# Fitting a minibinder to a charged helical surface of CP12-3

A helical surface crowded with charged side chains poses a chemical problem. Water already solvates these groups well, so a binder must compensate for any it covers while finding nonpolar surface among them. The target here is the chloroplast Calvin cycle protein CP12-3 from Arabidopsis thaliana, and its partner is a 79-residue minibinder. All structures and binding outcomes below are computed predictions, not measurements.

Target sequence: LMMVTKATAKYMGTKMREEKLSEMIEEKVKEATEVCEAEEMSEECRVAWDEVEEVSQARADLRIKLKLLNQDPLESFCQENPETDECRIYED

Starting binder: HSSLSEKAEREIKIVAKRFGLSPEVAKDLAEEADETDRDEFDFAVAELHKKHPKVSADRIENLLIIFKTIIELAKAAAQ

A model of the two together, with the target as the first chain:
């Protein structure tokens, strides 16, 4: 049973933000498609796709962070708190 | 399968140009997005990354989400 630690909470918070950005990408694509359907050469169409790219880049940055956290959340915690009982090799 | 509409293809070409994607990358992404459900994107990302290693896997996943959404919206608009 995994204990909720500072590293685990950080991973879950980052995961929630990544999922929200994924939903936002879909919402922004829908908005851009609708705006550009009216007029492909409009400033609003260009801005709408720029926003999609911005959200996409933000999600990509969070994905990198998640991969680092997902490797071993307990290991990250143990690097900070090596004395903690969860991080000790069983001796008794 | 060639279920991609002319509307979706045109919009994907425009978007690919805005994002600076080569025509080869854009074509492969559009085909995978059309044929692959979102819950199977992990496999599509791995295959696309092998073919196009200069495009990061995370960028490929984002582009699949974008292209899939375009394709779905075009299908909804058609009926």
């Amino acid at each position: 049973l995994m204990m909720v630690t500072k590293a685990t909470a950080k991973y879950m918070g980052t995961k929630m933000r990544e999922e929200k950005l994924s939903e936002m990408i879909e919402e922004k694509v829908k908005e851009a498609t609708e705006v550009c359907e009216a007029e492909e050469m409009s400033e609003e169409c260009r801005v709408a796709w720029d926003e999609v790219e911005e959200v996409s880049q933000a999600r990509a940055d969070l994905r990198i962070k998640l991969k680092l956290l997902n490797q071993d959340p307990l290991e990250s915690f143990c690097q900070e708190n090596p004395e903690t009982d969860e991080c000790r090799i069983y001796e008794d | 399968h060639s279920s991609l509409s002319e509307k979706a293809e045109r919009e994907i070409k425009i978007v690919a140009k805005r994002f600076g994607l080569s025509p080869e990358v854009a074509k492969d992404l559009a085909e995978e997005a059309d044929e692959t459900d979102r819950d199977e994107f992990d496999f599509a990302v791995a295959e696309l990354h092998k073919k196009h290693p200069k495009v990061s896997a995370d960028r490929i996943e984002n582009l699949l989400i974008i292209f899939k959404t375009i394709i779905e919206l075009a299908k909804a608009a058609a009926q």

Each round makes one or two swaps in the template, the best design so far.

## Round 1: I14M and N62Q

Binder Ile14 grazes target Glu40, while binder Asn62 hydrogen-bonds to target Ser56 and Arg59. How do I14M and N62Q look for binding?

Prediction: Poor; modelled binding deteriorates. Met14 reaches target Trp49, and Gln62 trades the old hydrogen bonds for one to target Gln57. Neither swap can be blamed alone, and the template stays.

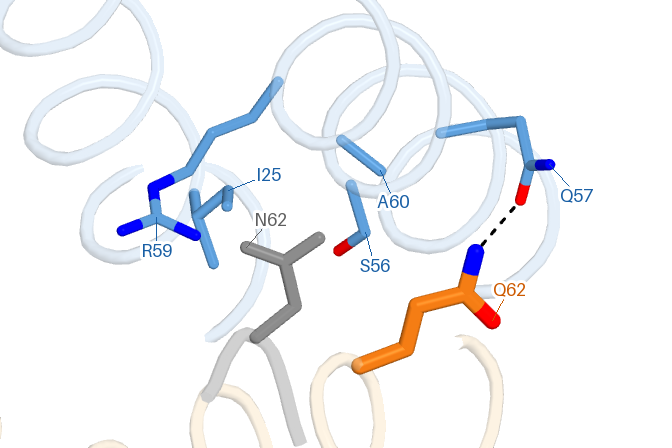
N62Q near target Ser56, Gln57 and Arg59, with the old side chain gray, the new one orange and target residues blue. Only one of the repeated predictions is pictured each time, with dashes for its possible hydrogen bonds; the text counts only contacts that most of the models share.

## Round 2: E11N

Glu11, in binder helix 1, touches and hydrogen-bonds to target Thr33. Is the E11N variant a stronger binder than the template, or a weaker one?

Prediction: Stronger, as computed. Asn11 stays against Thr33 without the hydrogen bond, while binder Ile14 meets target Trp49 and binder Arg18 pairs with target Glu53. Removing a negative charge near an acidic stretch of the target plausibly helps. E11N joins the template.

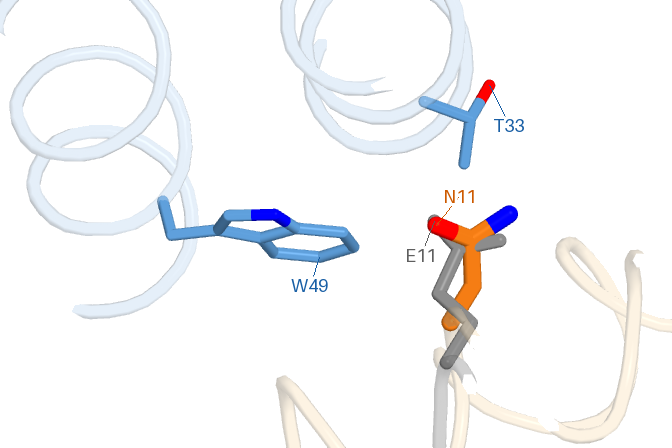
E11N with target Thr33 and Trp49.

## Round 3: T69A

Thr69, in binder helix 4, rests against target Glu26 and Val29. Does T69A damage the interface?

Prediction: No, binding likely holds. Alanine touches the same residues, suggesting that the threonine hydroxyl is dispensable. The template keeps Thr69.

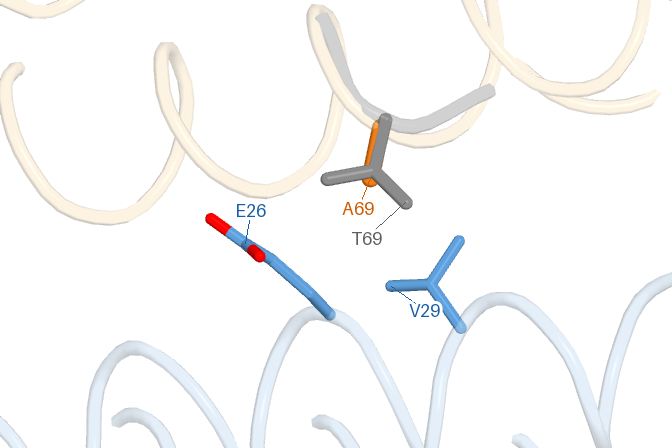
T69A with target Glu26 and Val29.

## Round 4: E40D

The binder's own Glu40 sits in a loop, without lasting target contact. What is the outlook for E40D?

Prediction: Poor; binding is expected to weaken. Asp40 makes no steady contact either, so there is no direct explanation. The cost may be indirect, since binder Arg18 loses its salt bridges to target Asp50 and Glu53. The swap is dropped.

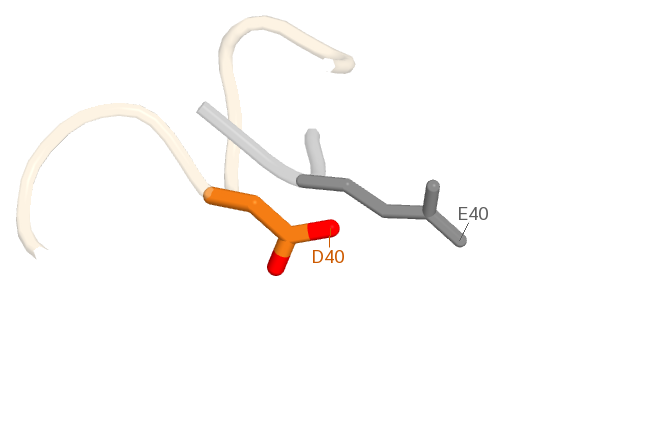
E40D, with no target residue near enough to draw.

## Round 5: R18K and K68G

Arg18, in binder helix 1, lies against target Trp49 and pairs with Asp50 and Glu53. Binder Lys68, in helix 4, has no steady partner. Do R18K and K68G make a stronger binder or a weaker one?

Prediction: Neither; modelled binding is equivalent. Lys18 touches Trp49 and Glu53 and keeps the Asp50 bridge, so another long cation seems to serve. Gly68 stays out of contact. Neither swap is kept.

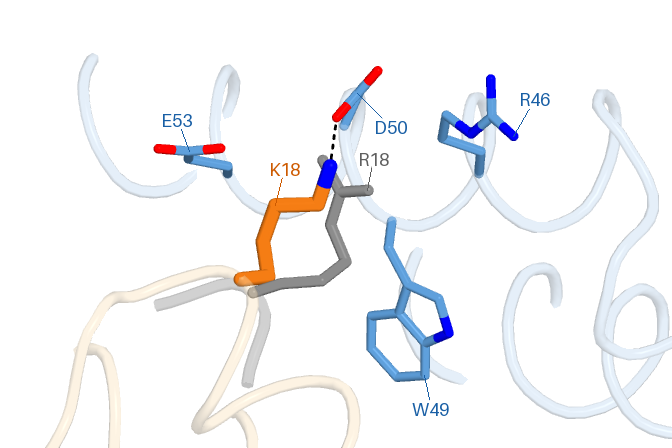
R18K with target Trp49, Asp50 and Glu53.

## Round 6: N62Q

Asn62, in binder helix 4, hydrogen-bonds to target Arg59 and the backbone of target Ser56. Does N62Q alone harm the interface?

Prediction: No, it likely benefits binding slightly. Gln62 gives up those bonds but lies against target Ser56 and Ala60, perhaps fitting better through its extra length. This casts suspicion on I14M in round 1, although that design also differs at position 11. N62Q enters the template.

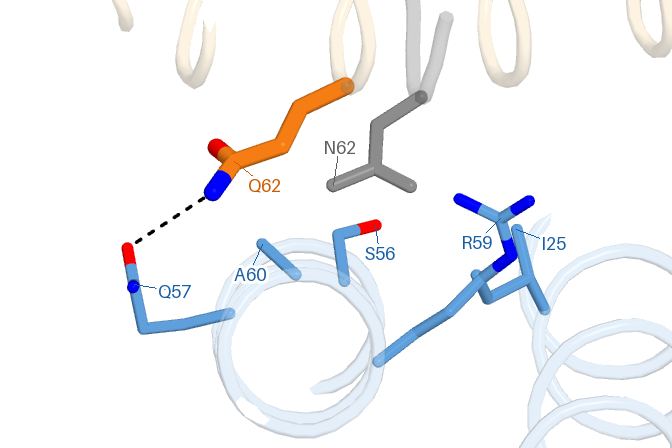
N62Q with target Ser56, Arg59 and Ala60.

## Round 7: R10H and R38T

Binder Arg10, in helix 1, forms a salt bridge with target Glu40, and binder Arg38, in a loop, does so with target Glu26. How do R10H and R38T look?

Prediction: Poor; computed binding declines. His10 touches and hydrogen-bonds to Glu40, while Thr38 leaves the interface. Shedding positive charge opposite acidic residues may be the cost, but the two effects are not separated here. Both swaps are discarded.

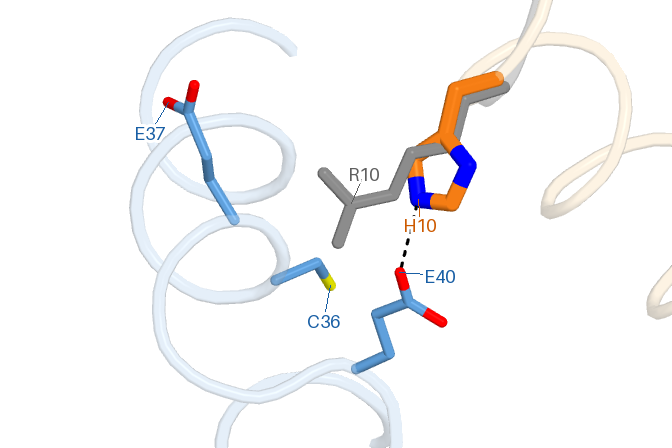
R10H with target Cys36, Glu37 and Glu40.

## Round 8: I65D

Ile65, in binder helix 4, leans on target Arg59. Which describes the I65D variant better, stronger or weaker?

Prediction: Weaker in the model, even though Asp65 forms a salt bridge with Arg59. The new pair probably fails to repay the lost nonpolar contact and the cost of stripping water from a carboxylate. Ile65 stays.

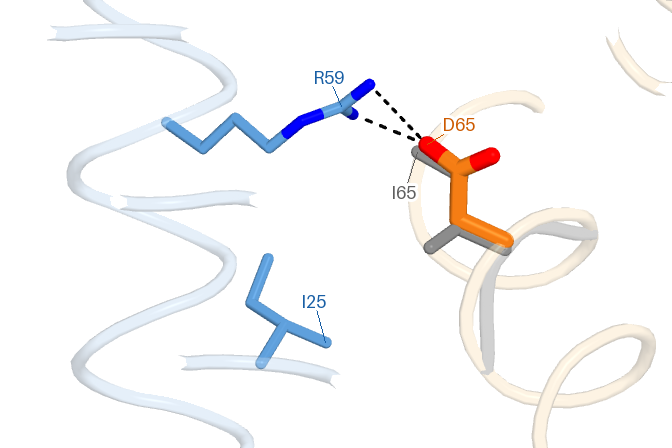
I65D with target Ile25 and Arg59.

## Round 9: L73Q

Leu73, in binder helix 4, covers target Val29 and Lys30. Would L73Q hurt the interface?

Prediction: No, binding is expected to hold. Gln73 still touches Lys30 and hydrogen-bonds to the target backbone at Glu26 and Lys30, which may offset the lost Val29 contact. The template is unchanged.

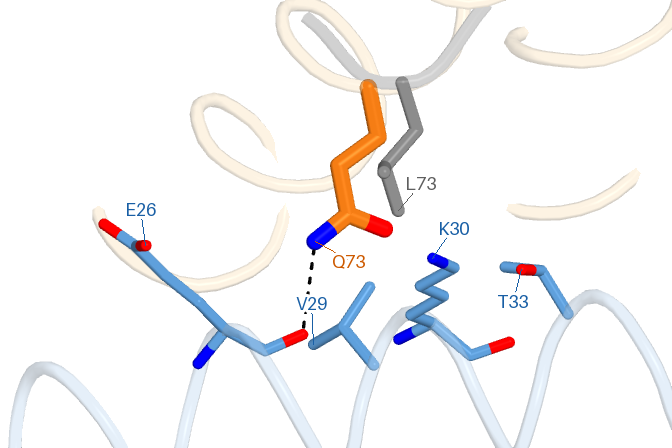
L73Q with target Glu26, Val29 and Lys30.

## Round 10: R18Y

Binder Arg18 combines contact with target Trp49 and salt bridges to Asp50 and Glu53. How does R18Y look for binding?

Prediction: Unremarkable, with modelled binding about unchanged. Tyr18 settles against target Cys45, Arg46 and Trp49 and hydrogen-bonds to the backbone of target Glu40. Aromatic packing apparently makes up for the lost charge pairs. Arg18 is retained.

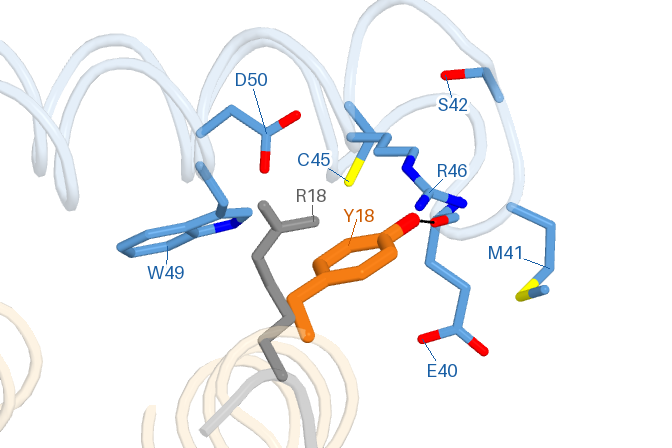
R18Y with target Glu40, Cys45, Arg46 and Trp49.

## Round 11: R38A

Binder Arg38 reaches from its loop to pair with target Glu26. Does R38A give a stronger binder or a weaker one?

Prediction: Neither; it is computed to bind equivalently. Ala38 has no lasting contact, so this bridge seems expendable. The loss in round 7 may therefore stem from R10H, from threonine specifically, or from their combination. The template stands.

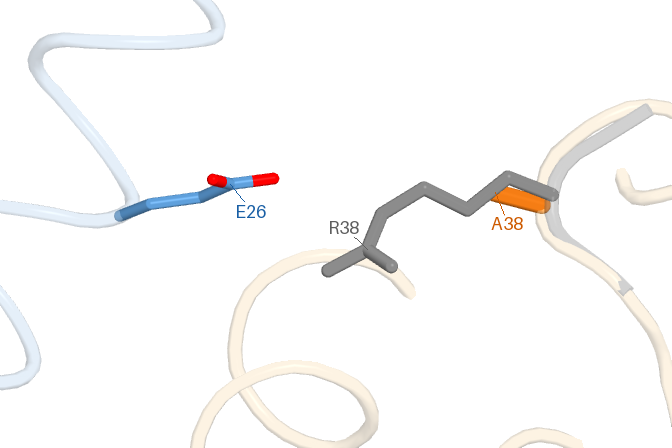
R38A with target Glu26.

## Round 12: R18K

Binder Arg18 still sits among target Trp49, Asp50 and Glu53. Does R18K by itself damage the interface?

Prediction: No, binding likely holds. Lys18 touches the tryptophan and bridges to the same acids, consistent with its chain and charge standing in for arginine's. The swap is not adopted.

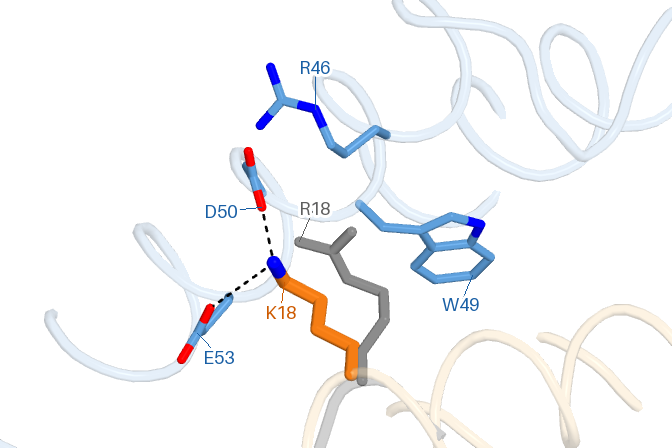
R18K with target Arg46, Trp49, Asp50 and Glu53.

## Round 13: E61Q and I65E

In binder helix 4, Glu61 pairs with target Arg59 and Arg63, and Ile65 rests on that same Arg59. How do E61Q and I65E look together?

Prediction: Poor; predicted binding worsens. Gln61 only brushes Arg63, while Glu65 bridges to Arg59 and touches target Ile25. As in round 8, an acid at position 65 may be costly, though the lost Glu61 bridges could matter too. Neither swap goes forward.

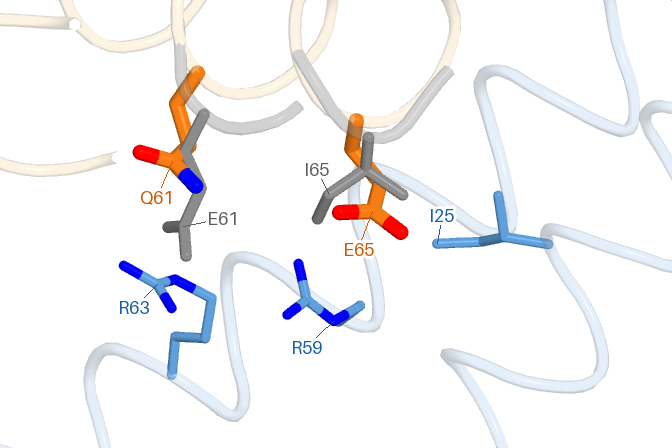
I65E and E61Q with target Ile25, Arg59 and Arg63.

## Round 14: D58I and L73I

In the template's helix 4, Asp58 has no steady partner, and Leu73 meets target Val29 and Lys30. Is the variant with D58I and L73I stronger or weaker?

Prediction: Neither; expected binding is similar. Ile58 reaches target Ala60 and Ile64, and Ile73 preserves leucine's contacts. The added nonpolar contact brings no evident net gain, and the template remains.

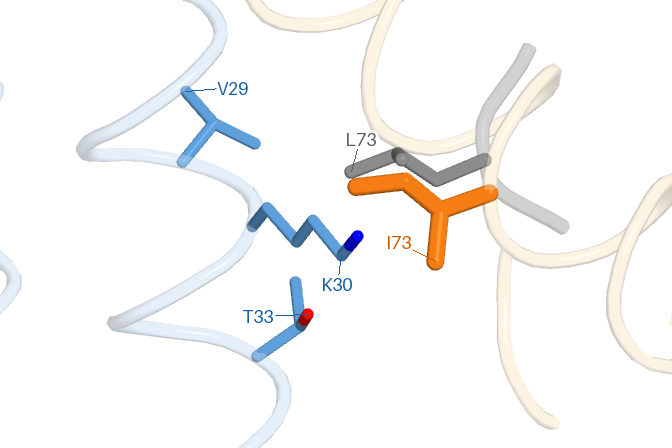
L73I with target Val29, Lys30 and Thr33.

## Round 15: K7H

Lys7, in binder helix 1, forms a salt bridge with target Glu37. Does K7H impair the interface?

Prediction: No, binding probably holds. His7 lies against Glu37 without the bridge, suggesting that a full positive charge is optional here. Lys7 stays.

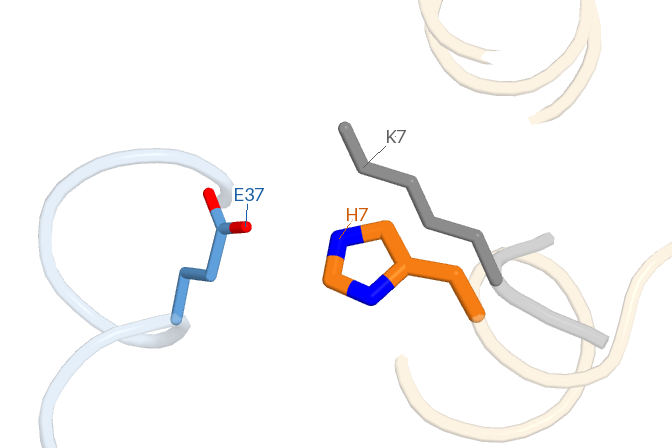
K7H with target Glu37.

## Round 16: R59T and T69H

The binder's own Arg59, in helix 4, skims target Gln57, and binder Thr69 touches target Glu26 and Val29. How do R59T and T69H look for binding?

Prediction: Promising; modelled binding improves. Thr59 has no steady contact, and His69 keeps threonine's partners. Binder Gln62 gains a hydrogen bond to target Ser56, while binder Arg38 loses its Glu26 bridge. This round cannot divide the credit, and both swaps join the template.

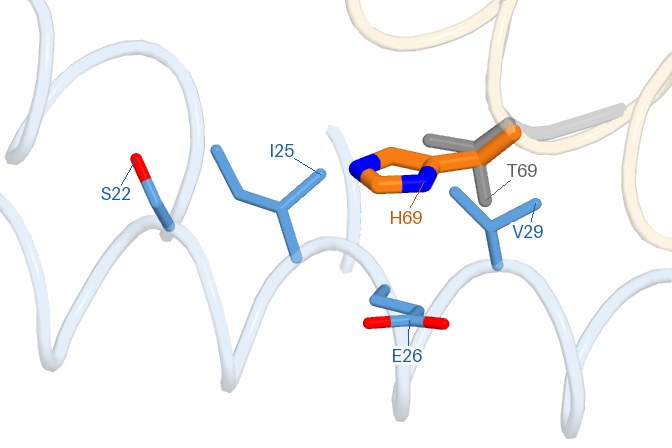
T69H with target Ser22, Ile25, Glu26 and Val29.

## Round 17: R18K and H69T

Binder Arg18 engages target Trp49, Asp50 and Glu53, while binder His69 meets target Glu26 and Val29. Do R18K and H69T strengthen or weaken binding?

Prediction: Neither; computed binding is comparable. Lys18 keeps the Asp50 bridge but not the one to Glu53, and Thr69 touches the same residues as histidine. Both positions appear tolerant, and the template is left as it is.

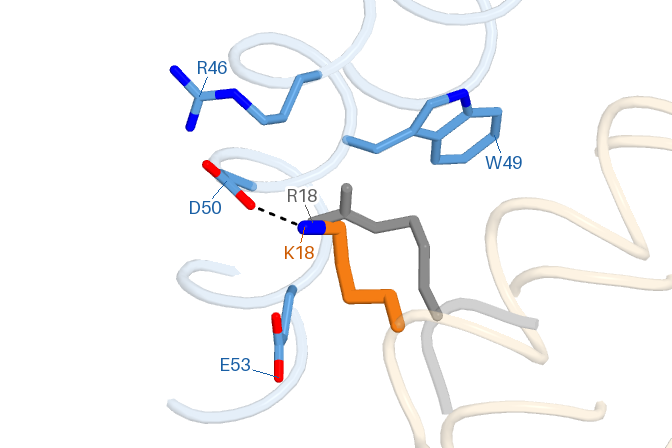
R18K beside target Trp49, Asp50 and Glu53.

## Round 18: H69T

Binder His69 lies against target Glu26 and Val29. Does H69T alone damage the interface?

Prediction: No, binding likely holds. Thr69 keeps those contacts, and binder Arg38 pairs with Glu26 again. Because this variant retains Thr59, it points to R59T as the likelier source of the round 16 gain, though no direct contact explains why. His69 remains in the template.

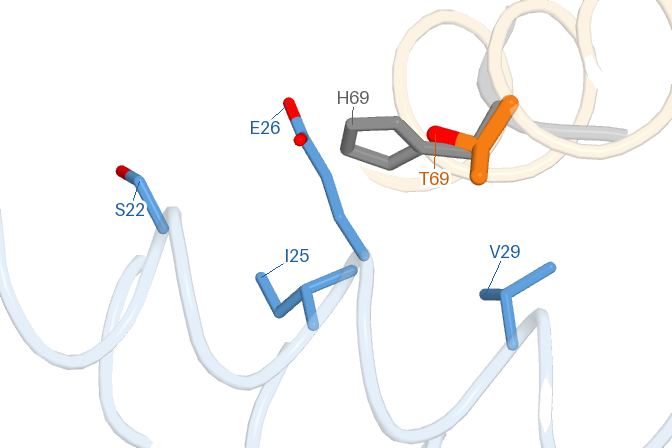
H69T with target Glu26 and Val29.

## Round 19: F41K

Phe41, in binder helix 3, makes no sustained target contact. How does F41K look for binding?

Prediction: Unremarkable, with little change expected. Lys41 comes close to the like charges of target Arg59 and Arg63, but water may screen the repulsion. The swap is not kept.

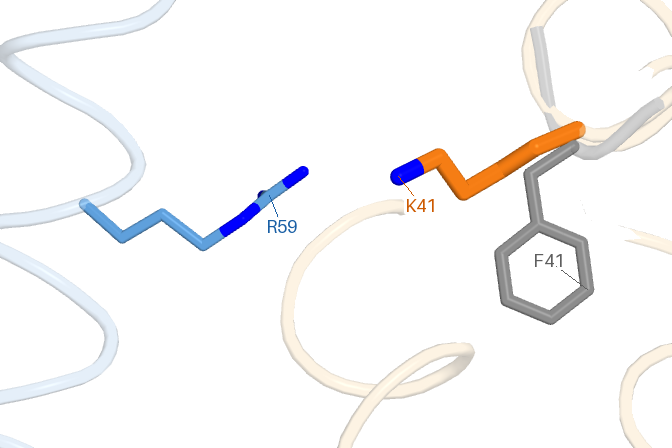
F41K with target Arg59.

## The design with E11N, R59T, N62Q and T69H

The best design overall is the template from round 16. It is predicted to bind far better than the start, and its interface is modelled with confidence.

Final binder: HSSLSEKAERNIKIVAKRFGLSPEVAKDLAEEADETDRDEFDFAVAELHKKHPKVSADTIEQLLIIFKHIIELAKAAAQ

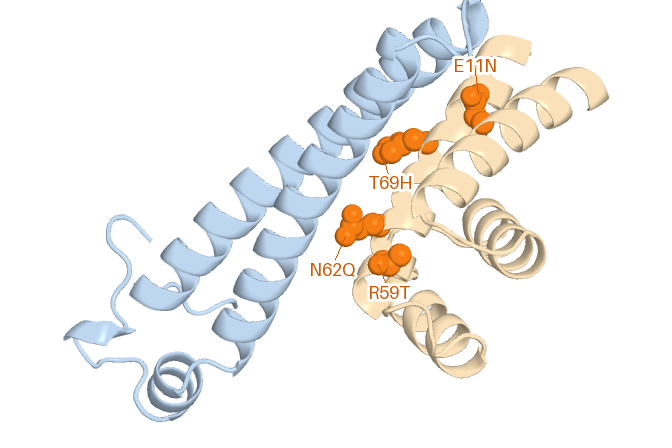
The final complex, with the target pale blue, the binder pale orange and side chains that differ from the start as orange spheres.

## What this target wants from a binder

The predictions favor nonpolar contacts from binder helices 1 and 4, bordered by complementary charges. Binder Val15 and Ile70 meet target Trp49, Ile66 meets target Val52, and Leu73 covers target Val29 and Lys30. Of these binder positions only 73 is varied, and it accepts glutamine or isoleucine.

Along helix 1, the models prefer neutral asparagine to glutamate at position 11, opposite target Thr33. Position 18 suits a long cation or a tyrosine that reaches target Trp49. Binder Arg10, facing target Glu40, seems worth keeping, whereas the salt bridges from binder positions 7 and 38 appear optional.

Along helix 4, the predictions slightly favor glutamine at 62, against target Ser56 and Ala60, and probably threonine over arginine at 59. They support keeping Ile65 and, less certainly, Glu61 opposite the target's arginines, while position 69 tolerates alanine, threonine or histidine. They argue against an acid at 65, even one that forms a salt bridge, and against shortening the binder's loop residue Glu40 to aspartate, despite its lack of steady target contact.